# Side-chain replacements in a nanobody modelled against RPAC2

A tyrosine in a loop just past the end of a helix marked the site, an otherwise largely helical surface with both hydrophobic and charged residues. The target was RPAC2 from Neoptera, a subunit shared by DNA-directed RNA polymerases I and III.

Target sequence: MGRLAEIAGDAATGDKSRTFVFQDEGHTLGNVLRSVISQYPDVQFCGYTVPHPSEAKMHFRIQMKRGRAVDALRQGLEDVEKLCDHTTKTFTRAWESYKQSTSVE

Starting nanobody: QGQLVESGGGLVQPGGSLRLSCADAGSLFIIYPMAWYRQAPGKERELVARITTDGDTDYADFVKGRFTISRDNAKSTLYLQMNSLKPEDTAMYYCAREFSSGKDFPPYWGQGTRVTVSA

Folding the sequences together gives this model.
Amino acid sequence: MGRLAEIAGDAATGDKSRTFVFQDEGHTLGNVLRSVISQYPDVQFCGYTVPHPSEAKMHFRIQMKRGRAVDALRQGLEDVEKLCDHTTKTFTRAWESYKQSTSVE
Amino acid sequence: QGQLVESGGGLVQPGGSLRLSCADAGSLFIIYPMAWYRQAPGKERELVARITTDGDTDYADFVKGRFTISRDNAKSTLYLQMNSLKPEDTAMYYCAREFSSGKDFPPYWGQGTRVTVSA
């Protein structure tokens, strides 16, 4: 259900620019992925839309100064995972510290 | 190319010390392993030192014991303390973010800072 269902080809720009269609995704993935990928130096443009509010589809566009859009997408997804992992570790560390301080009475 | 800024290079005598800094203006510093690379004239860029997000370090054989890599996640800054410098350490030194897909998505490089060790 959460698979990358379609890649809209663009013969005029080759591999540098692509629009990806994510099934069962929306603003949550679109916004964080845009925020991450926009920081890459070789990315010229990165943006997303949710074309129909009632459909679970998100269209994600990457235009590269150089290099392949698919590689930037792959790196972006990996970096989102790392952000989530970091956030989880930070929360877990704080929660364990809190439990230890409340149980040492 | 504007997100990583190296500084701290300069001219130093053999046996001297320099501390290189790399400021990362982006928001993602804390999720990346970071590295220092160097490139002497006419040579390929080579790894100097690497540090993981958890602070584990790895050094090239030629600099082990003389250089110390470190990071300050609160300031989004990478450091390289260089001691006992030798003329062969003369090079441009580059800060790098390392991606897990390095072959297919190469590291992002700063503009470099020059280190000259004059015999």

All structures, and every gain, loss or lack of change in binding, were estimated by computation rather than measured. Residues were numbered sequentially along each chain, not by an antibody scheme.

In CDR1 of the starting binder, Leu28 lay against target Val36, Gln39 and Leu83, Ile31 against Asp79, Lys82 and Leu83, and Tyr32 hydrogen-bonded to Asp79. In CDR3, Phe99 touched target Gln75, Ser100 and Ser101 hydrogen-bonded to Glu78, and Phe105 met the loop tyrosine, Tyr40, and an adjacent helix. Each mutant was built from and compared with the best design so far, termed the template.

## 1. L28I

L28I was predicted to weaken binding. Binder Leu28 had rested on target Val36, Gln39 and Leu83, whereas the mutant could not be placed reliably. Because the two side chains are isomers, the result suggested that shape mattered here, with branching next to the backbone fitting less well.

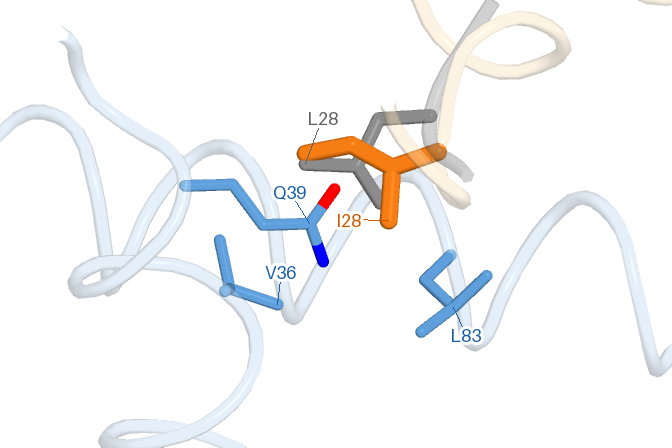
Close-up of L28I, with the old side chain in gray, the new one in orange and target Val36, Gln39 and Leu83 in blue. Only one of the repeated predictions is pictured each time, with dashes for its possible hydrogen bonds; the description keeps to bonds found in a majority of the models.

## 2. I31Y

The I31Y mutant was a poorer predicted binder. Ile31 in CDR1 had contacted Asp79, Lys82 and Leu83 along a target helix, and no dependable pose emerged with tyrosine. The ring may have been too bulky for that spot.

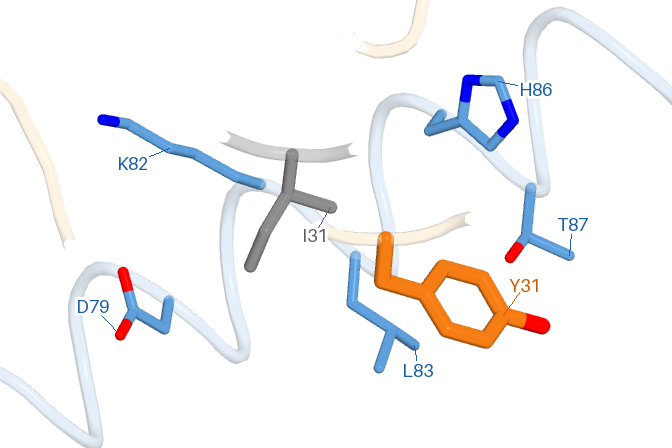
I31Y beside target Asp79, Lys82, Leu83 and His86.

## 3. S100N

S100N left predicted affinity essentially unchanged. Asparagine at this CDR3 position hydrogen-bonded to target Glu78 as serine had, consistent with either serving as a donor to the carboxylate. Binder Tyr32 lost its packing against target Asp79, and the replacement was not adopted.

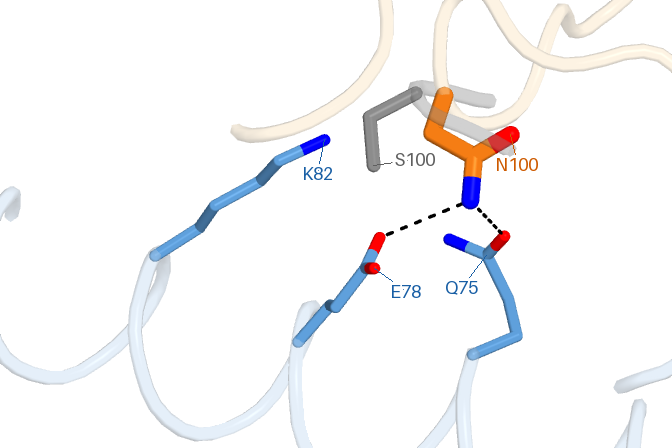
S100N with target Gln75, Glu78 and Lys82.

## 4. P107L

Predicted affinity decreased with P107L. Binder Pro107 had made no persistent contact with the target, and the mutant's placement was uncertain, so contacts did not explain the loss. Proline restricts the backbone and may have helped to shape CDR3.

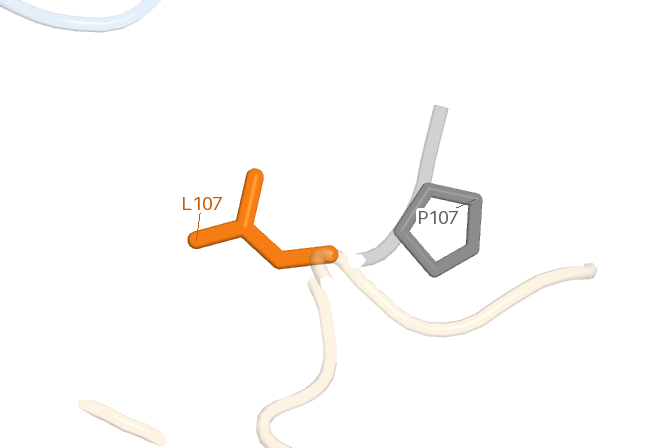
P107L, with no target residue near enough to be drawn.

## 5. Y32M

Y32M had about the same predicted affinity as the template. Tyr32 in CDR1 had both packed against and hydrogen-bonded to target Asp79. The methionine mutant gave no trustworthy pose, which left the neutral result unexplained, and tyrosine was retained.

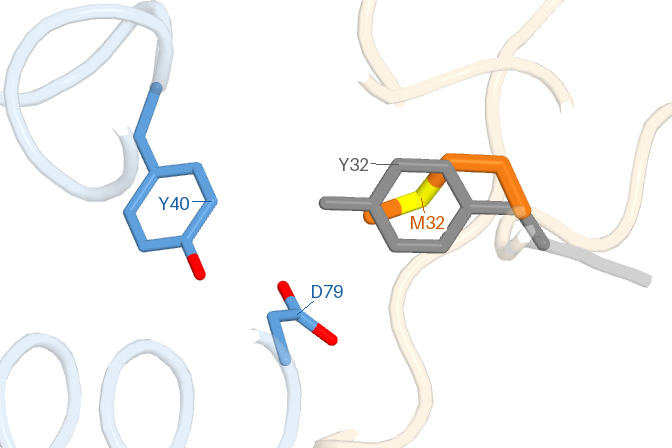
Y32M near target Tyr40 and Asp79.

## 6. L28Y

L28Y was predicted to strengthen binding, and the mutant became the template. Binder Tyr28 kept the contacts with target Val36, Gln39 and Leu83 and also reached Ser35, with which it packed and formed a hydrogen bond. A ring tipped with a hydroxyl plausibly suited this hydrophobic patch with a polar edge. Elsewhere, binder Ser101 gained backbone and side-chain hydrogen bonds to target Gln75, while binder Ser27 lost a hydrogen bond to Gln39.

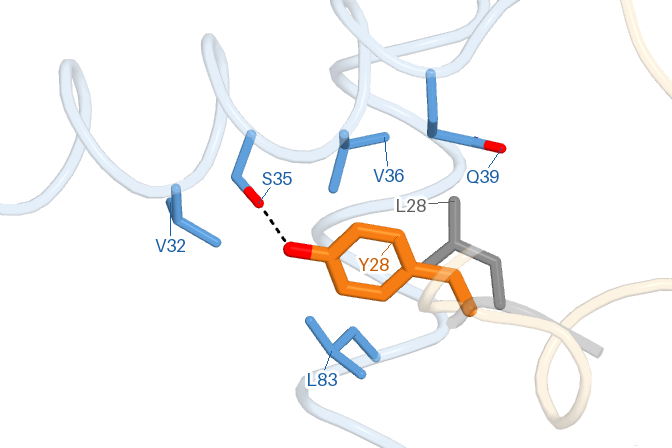
L28Y among target Val32, Ser35, Val36, Gln39 and Leu83.

## 7. F105V

F105V lowered predicted affinity. Phe105 in CDR3 had spanned target Tyr40, Asp71, Ala72 and Gln75, but valine reached only Tyr40 and Gln75 and was probably too short. Although binder Phe99 gained contact with target Pro41, hydrogen bonds were lost from binder Gln3 to the Gln39 backbone and from binder Ser101 to Gln75.

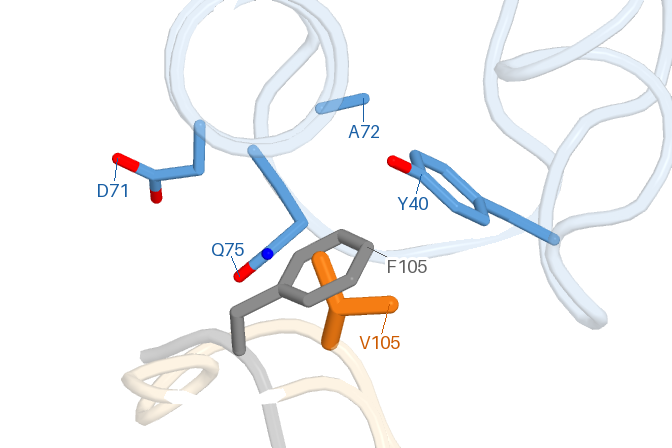
F105V facing target Tyr40, Asp71, Ala72 and Gln75.

## 8. Y28S

Y28S produced a much poorer predicted binder. Tyr28 of the template had covered target Ser35, Val36, Gln39 and Leu83, and the mutant had no well-defined pose. Serine kept a hydroxyl but presumably lacked both the reach to Ser35 and the surface to cover the patch.

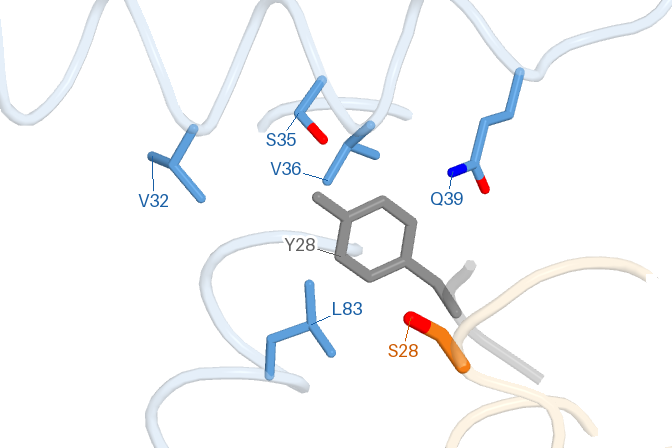
Y28S with target Ser35, Val36, Gln39 and Leu83.

## 9. Y32N

With Y32N, predicted affinity decreased. In this template, binder Tyr32 hydrogen-bonded to target Gln39 and Asp79 and leaned on Asp79. Asparagine made no lasting target contact, probably because its polar group sat too near the backbone. Binder Ser27 regained a hydrogen bond to target Gln39, while binder Gln3 lost its bond to that residue's backbone.

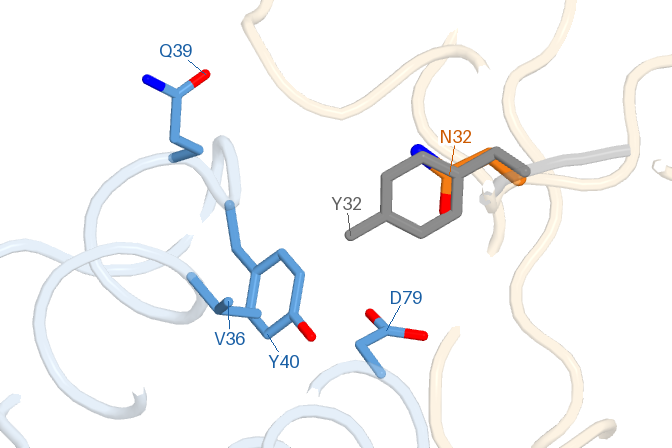
Y32N beside target Val36, Gln39, Tyr40 and Asp79.

## 10. Y32V

Y32V was predicted to weaken binding greatly. No reliable pose was obtained, so the new contacts were unknown. A short, branched, nonpolar side chain could not reproduce the hydrogen bonds of binder Tyr32 to target Gln39 and Asp79, and likely offered little packing in exchange.

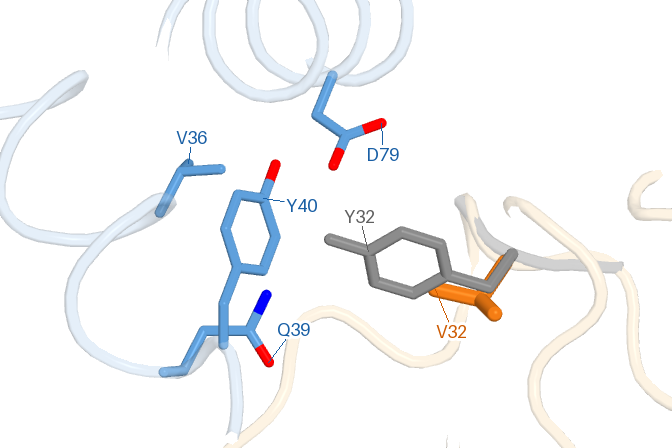
Y32V laid onto the template's pose, with target Val36, Gln39, Tyr40 and Asp79.

## 11. Y28E

A large decrease in predicted affinity followed Y28E. Binder Tyr28 had hydrogen-bonded to target Ser35 and lain over Val36, Gln39 and Leu83, whereas the mutant could not be positioned with confidence. A carboxylate would probably be costly to bury against valine and leucine, compounding the loss of the ring.

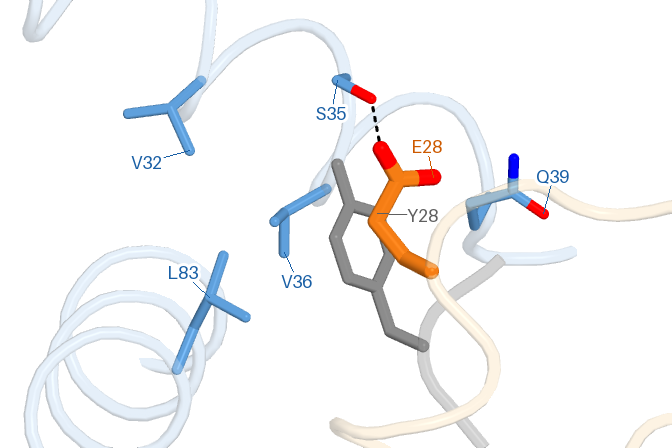
Y28E among target Ser35, Val36, Gln39 and Leu83.

## 12. F99D

The F99D mutant was a poorer predicted binder than the template. Phe99 in CDR3 had packed against target Tyr40 and Gln75. Aspartate instead hydrogen-bonded to Gln75, and binder Ser101 lost its backbone bond to the same residue. The new polar contact apparently did not make up for the ring.

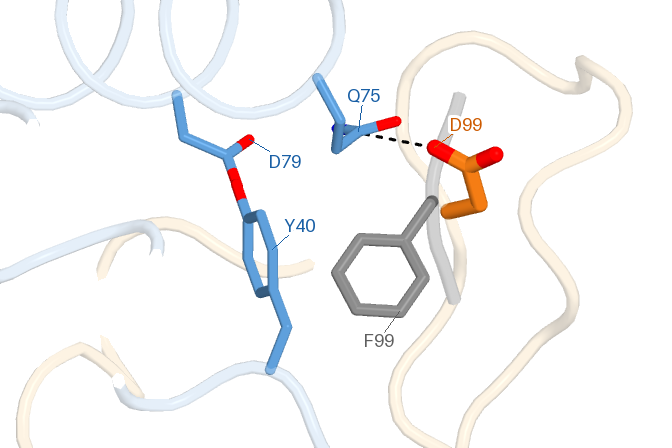
F99D near target Tyr40, Gln75 and Asp79.

## 13. I31K

I31K sharply decreased predicted affinity. Binder Ile31 had sat against target Asp79, Lys82 and Leu83, and the mutant yielded no credible pose. Lysine might in principle pair with Asp79, but it would also bring a charge close to Lys82 and nonpolar Leu83. Together with I31Y, this suggested a preference for a compact hydrophobic residue.

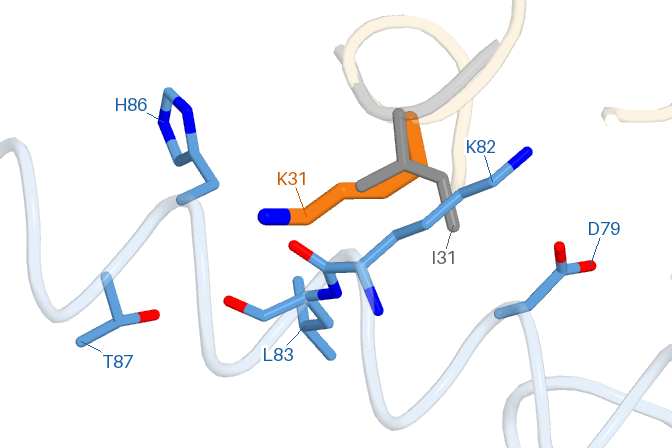
I31K laid onto the template's pose, with target Asp79, Lys82, Leu83 and His86.

## 14. F99L

Binding was predicted to weaken with F99L. Binder Leu99 still touched target Gln75 but no longer Tyr40, and binder Ser101 lost its hydrogen bonds to Gln75. Hydrophobicity alone thus seemed insufficient, since leucine, like aspartate, gave up the contact between aromatic rings.

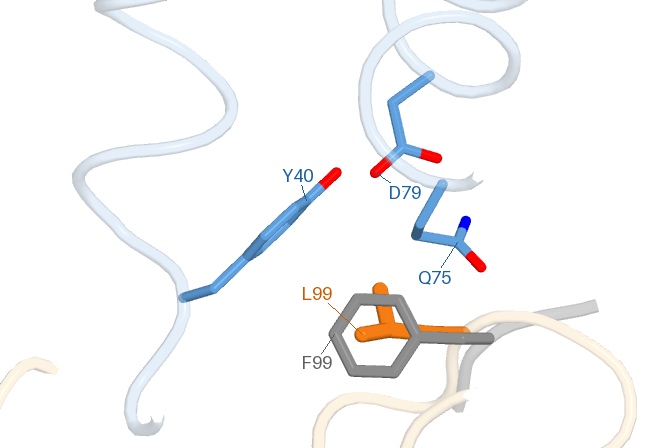
F99L with target Tyr40, Gln75 and Asp79.

## 15. F99Y

F99Y gave a better predicted binder and was carried forward with L28Y. Binder Tyr99 preserved the packing against target Tyr40 and Gln75, in keeping with an aromatic preference, and framework Gln3 gained contact with target Pro41. The added hydroxyl showed no hydrogen bond to the target, so the contacts did not fully explain the gain.

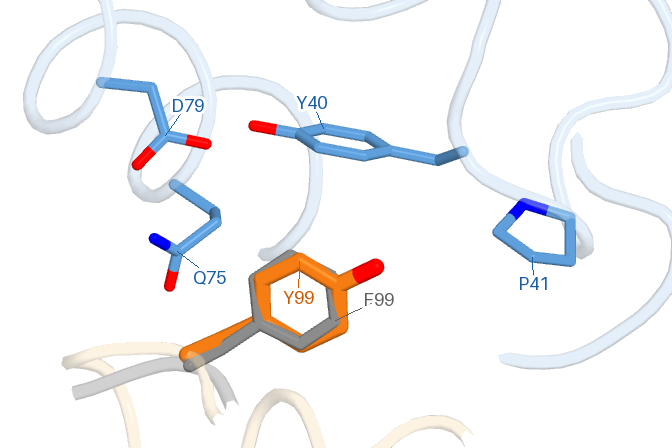
F99Y beside target Tyr40, Pro41, Gln75 and Asp79.

## 16. Y32F

Predicted affinity fell steeply with Y32F. Binder Phe32 still packed against target Asp79, but the hydrogen bonds to Gln39 and Asp79 were gone, as was the contact of binder Gln3 with target Pro41. Since only the hydroxyl was removed, a ring here appeared to need that group to satisfy its polar neighbours. The neutral Y32M result on an earlier template cautioned against extending this requirement to a flexible side chain.

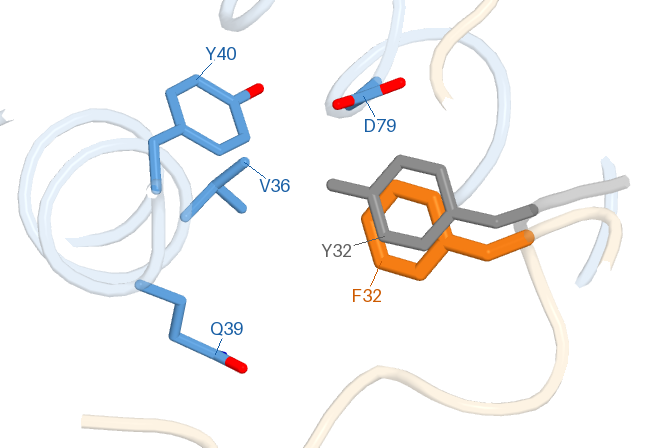
Y32F facing target Val36, Gln39, Tyr40 and Asp79.

## 17. F105I

F105I increased predicted affinity and joined the template. Binder Ile105 kept target Tyr40, Ala72 and Gln75, and exchanged contact with Asp71 for Pro41. One carbon larger than valine, it may have fitted the nonpolar surface better than either valine or phenylalanine, although valine was tested before F99Y.

Binder Tyr99 also gained contact with target Pro41, and binder Ser27 gained hydrogen bonds to Gln39. In return, the binder lost the packing of Gln3 against Pro41, the Tyr32 bond to Gln39 and the Ser101 backbone bond to Gln75.

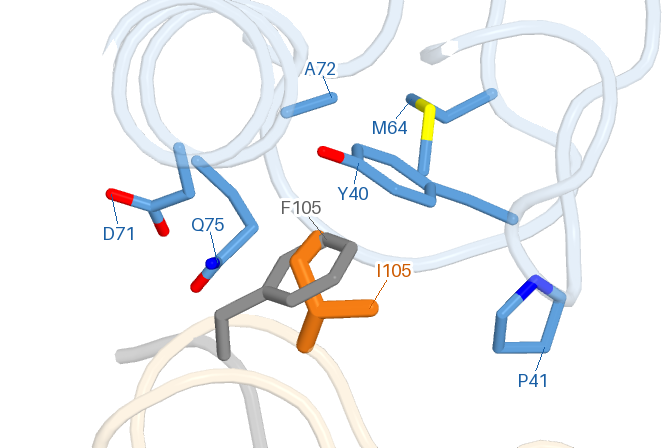
F105I among target Tyr40, Pro41, Asp71, Ala72 and Gln75.

## 18. S100E

S100E made no appreciable difference to predicted binding and was not kept. Binder Ser100 had hydrogen-bonded to target Gln75 and Glu78, whereas glutamate only grazed Gln75 and Lys82. As asparagine had also been tolerated, the serine's bonds probably contributed little net stability.

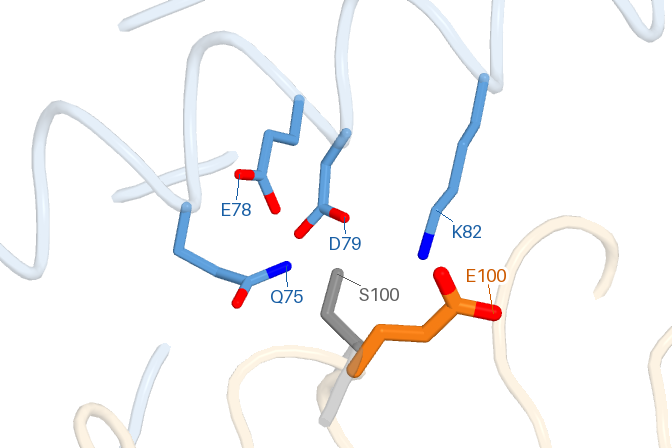
S100E near target Gln75, Glu78, Asp79 and Lys82.

## Final design and target preferences

The best design was L28Y/F99Y/F105I, a far better predicted binder than the starting nanobody, although its interface was modelled with only moderate confidence.

Final sequence: QGQLVESGGGLVQPGGSLRLSCADAGSYFIIYPMAWYRQAPGKERELVARITTDGDTDYADFVKGRFTISRDNAKSTLYLQMNSLKPEDTAMYYCAREYSSGKDIPPYWGQGTRVTVSA

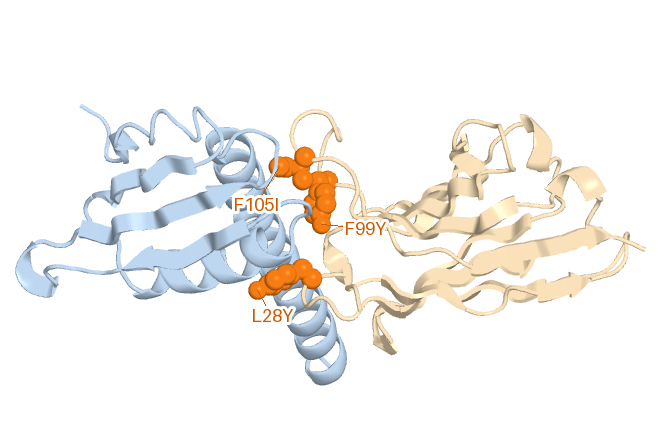
The final complex, with the target in pale blue, the binder in pale orange and side chains that differ from the start as orange spheres.

In CDR1, the predictions favored tyrosine at binder position 28, covering target Val36 and Leu83 while hydrogen-bonding to Ser35. They also favored compact, hydrophobic isoleucine at 31 and tyrosine at 32, bonded to target Asp79. Only methionine matched the latter, and without a clear pose.

In CDR3, they favored an aromatic residue at 99, preferably tyrosine, and isoleucine at 105, both lying against target Tyr40, Pro41 and Gln75. Position 100 tolerated the polar alternatives tried. Binder Asp104 formed a salt bridge with target Arg74 while sitting near the like-charged Asp71, but was never varied.

The predictions disfavored small, acidic or β-branched residues at binder position 28, tyrosine or lysine at 31, and short side chains or a ring without its hydroxyl at 32. They likewise argued against removing the ring at 99, shrinking 105 to valine or replacing Pro107 with leucine.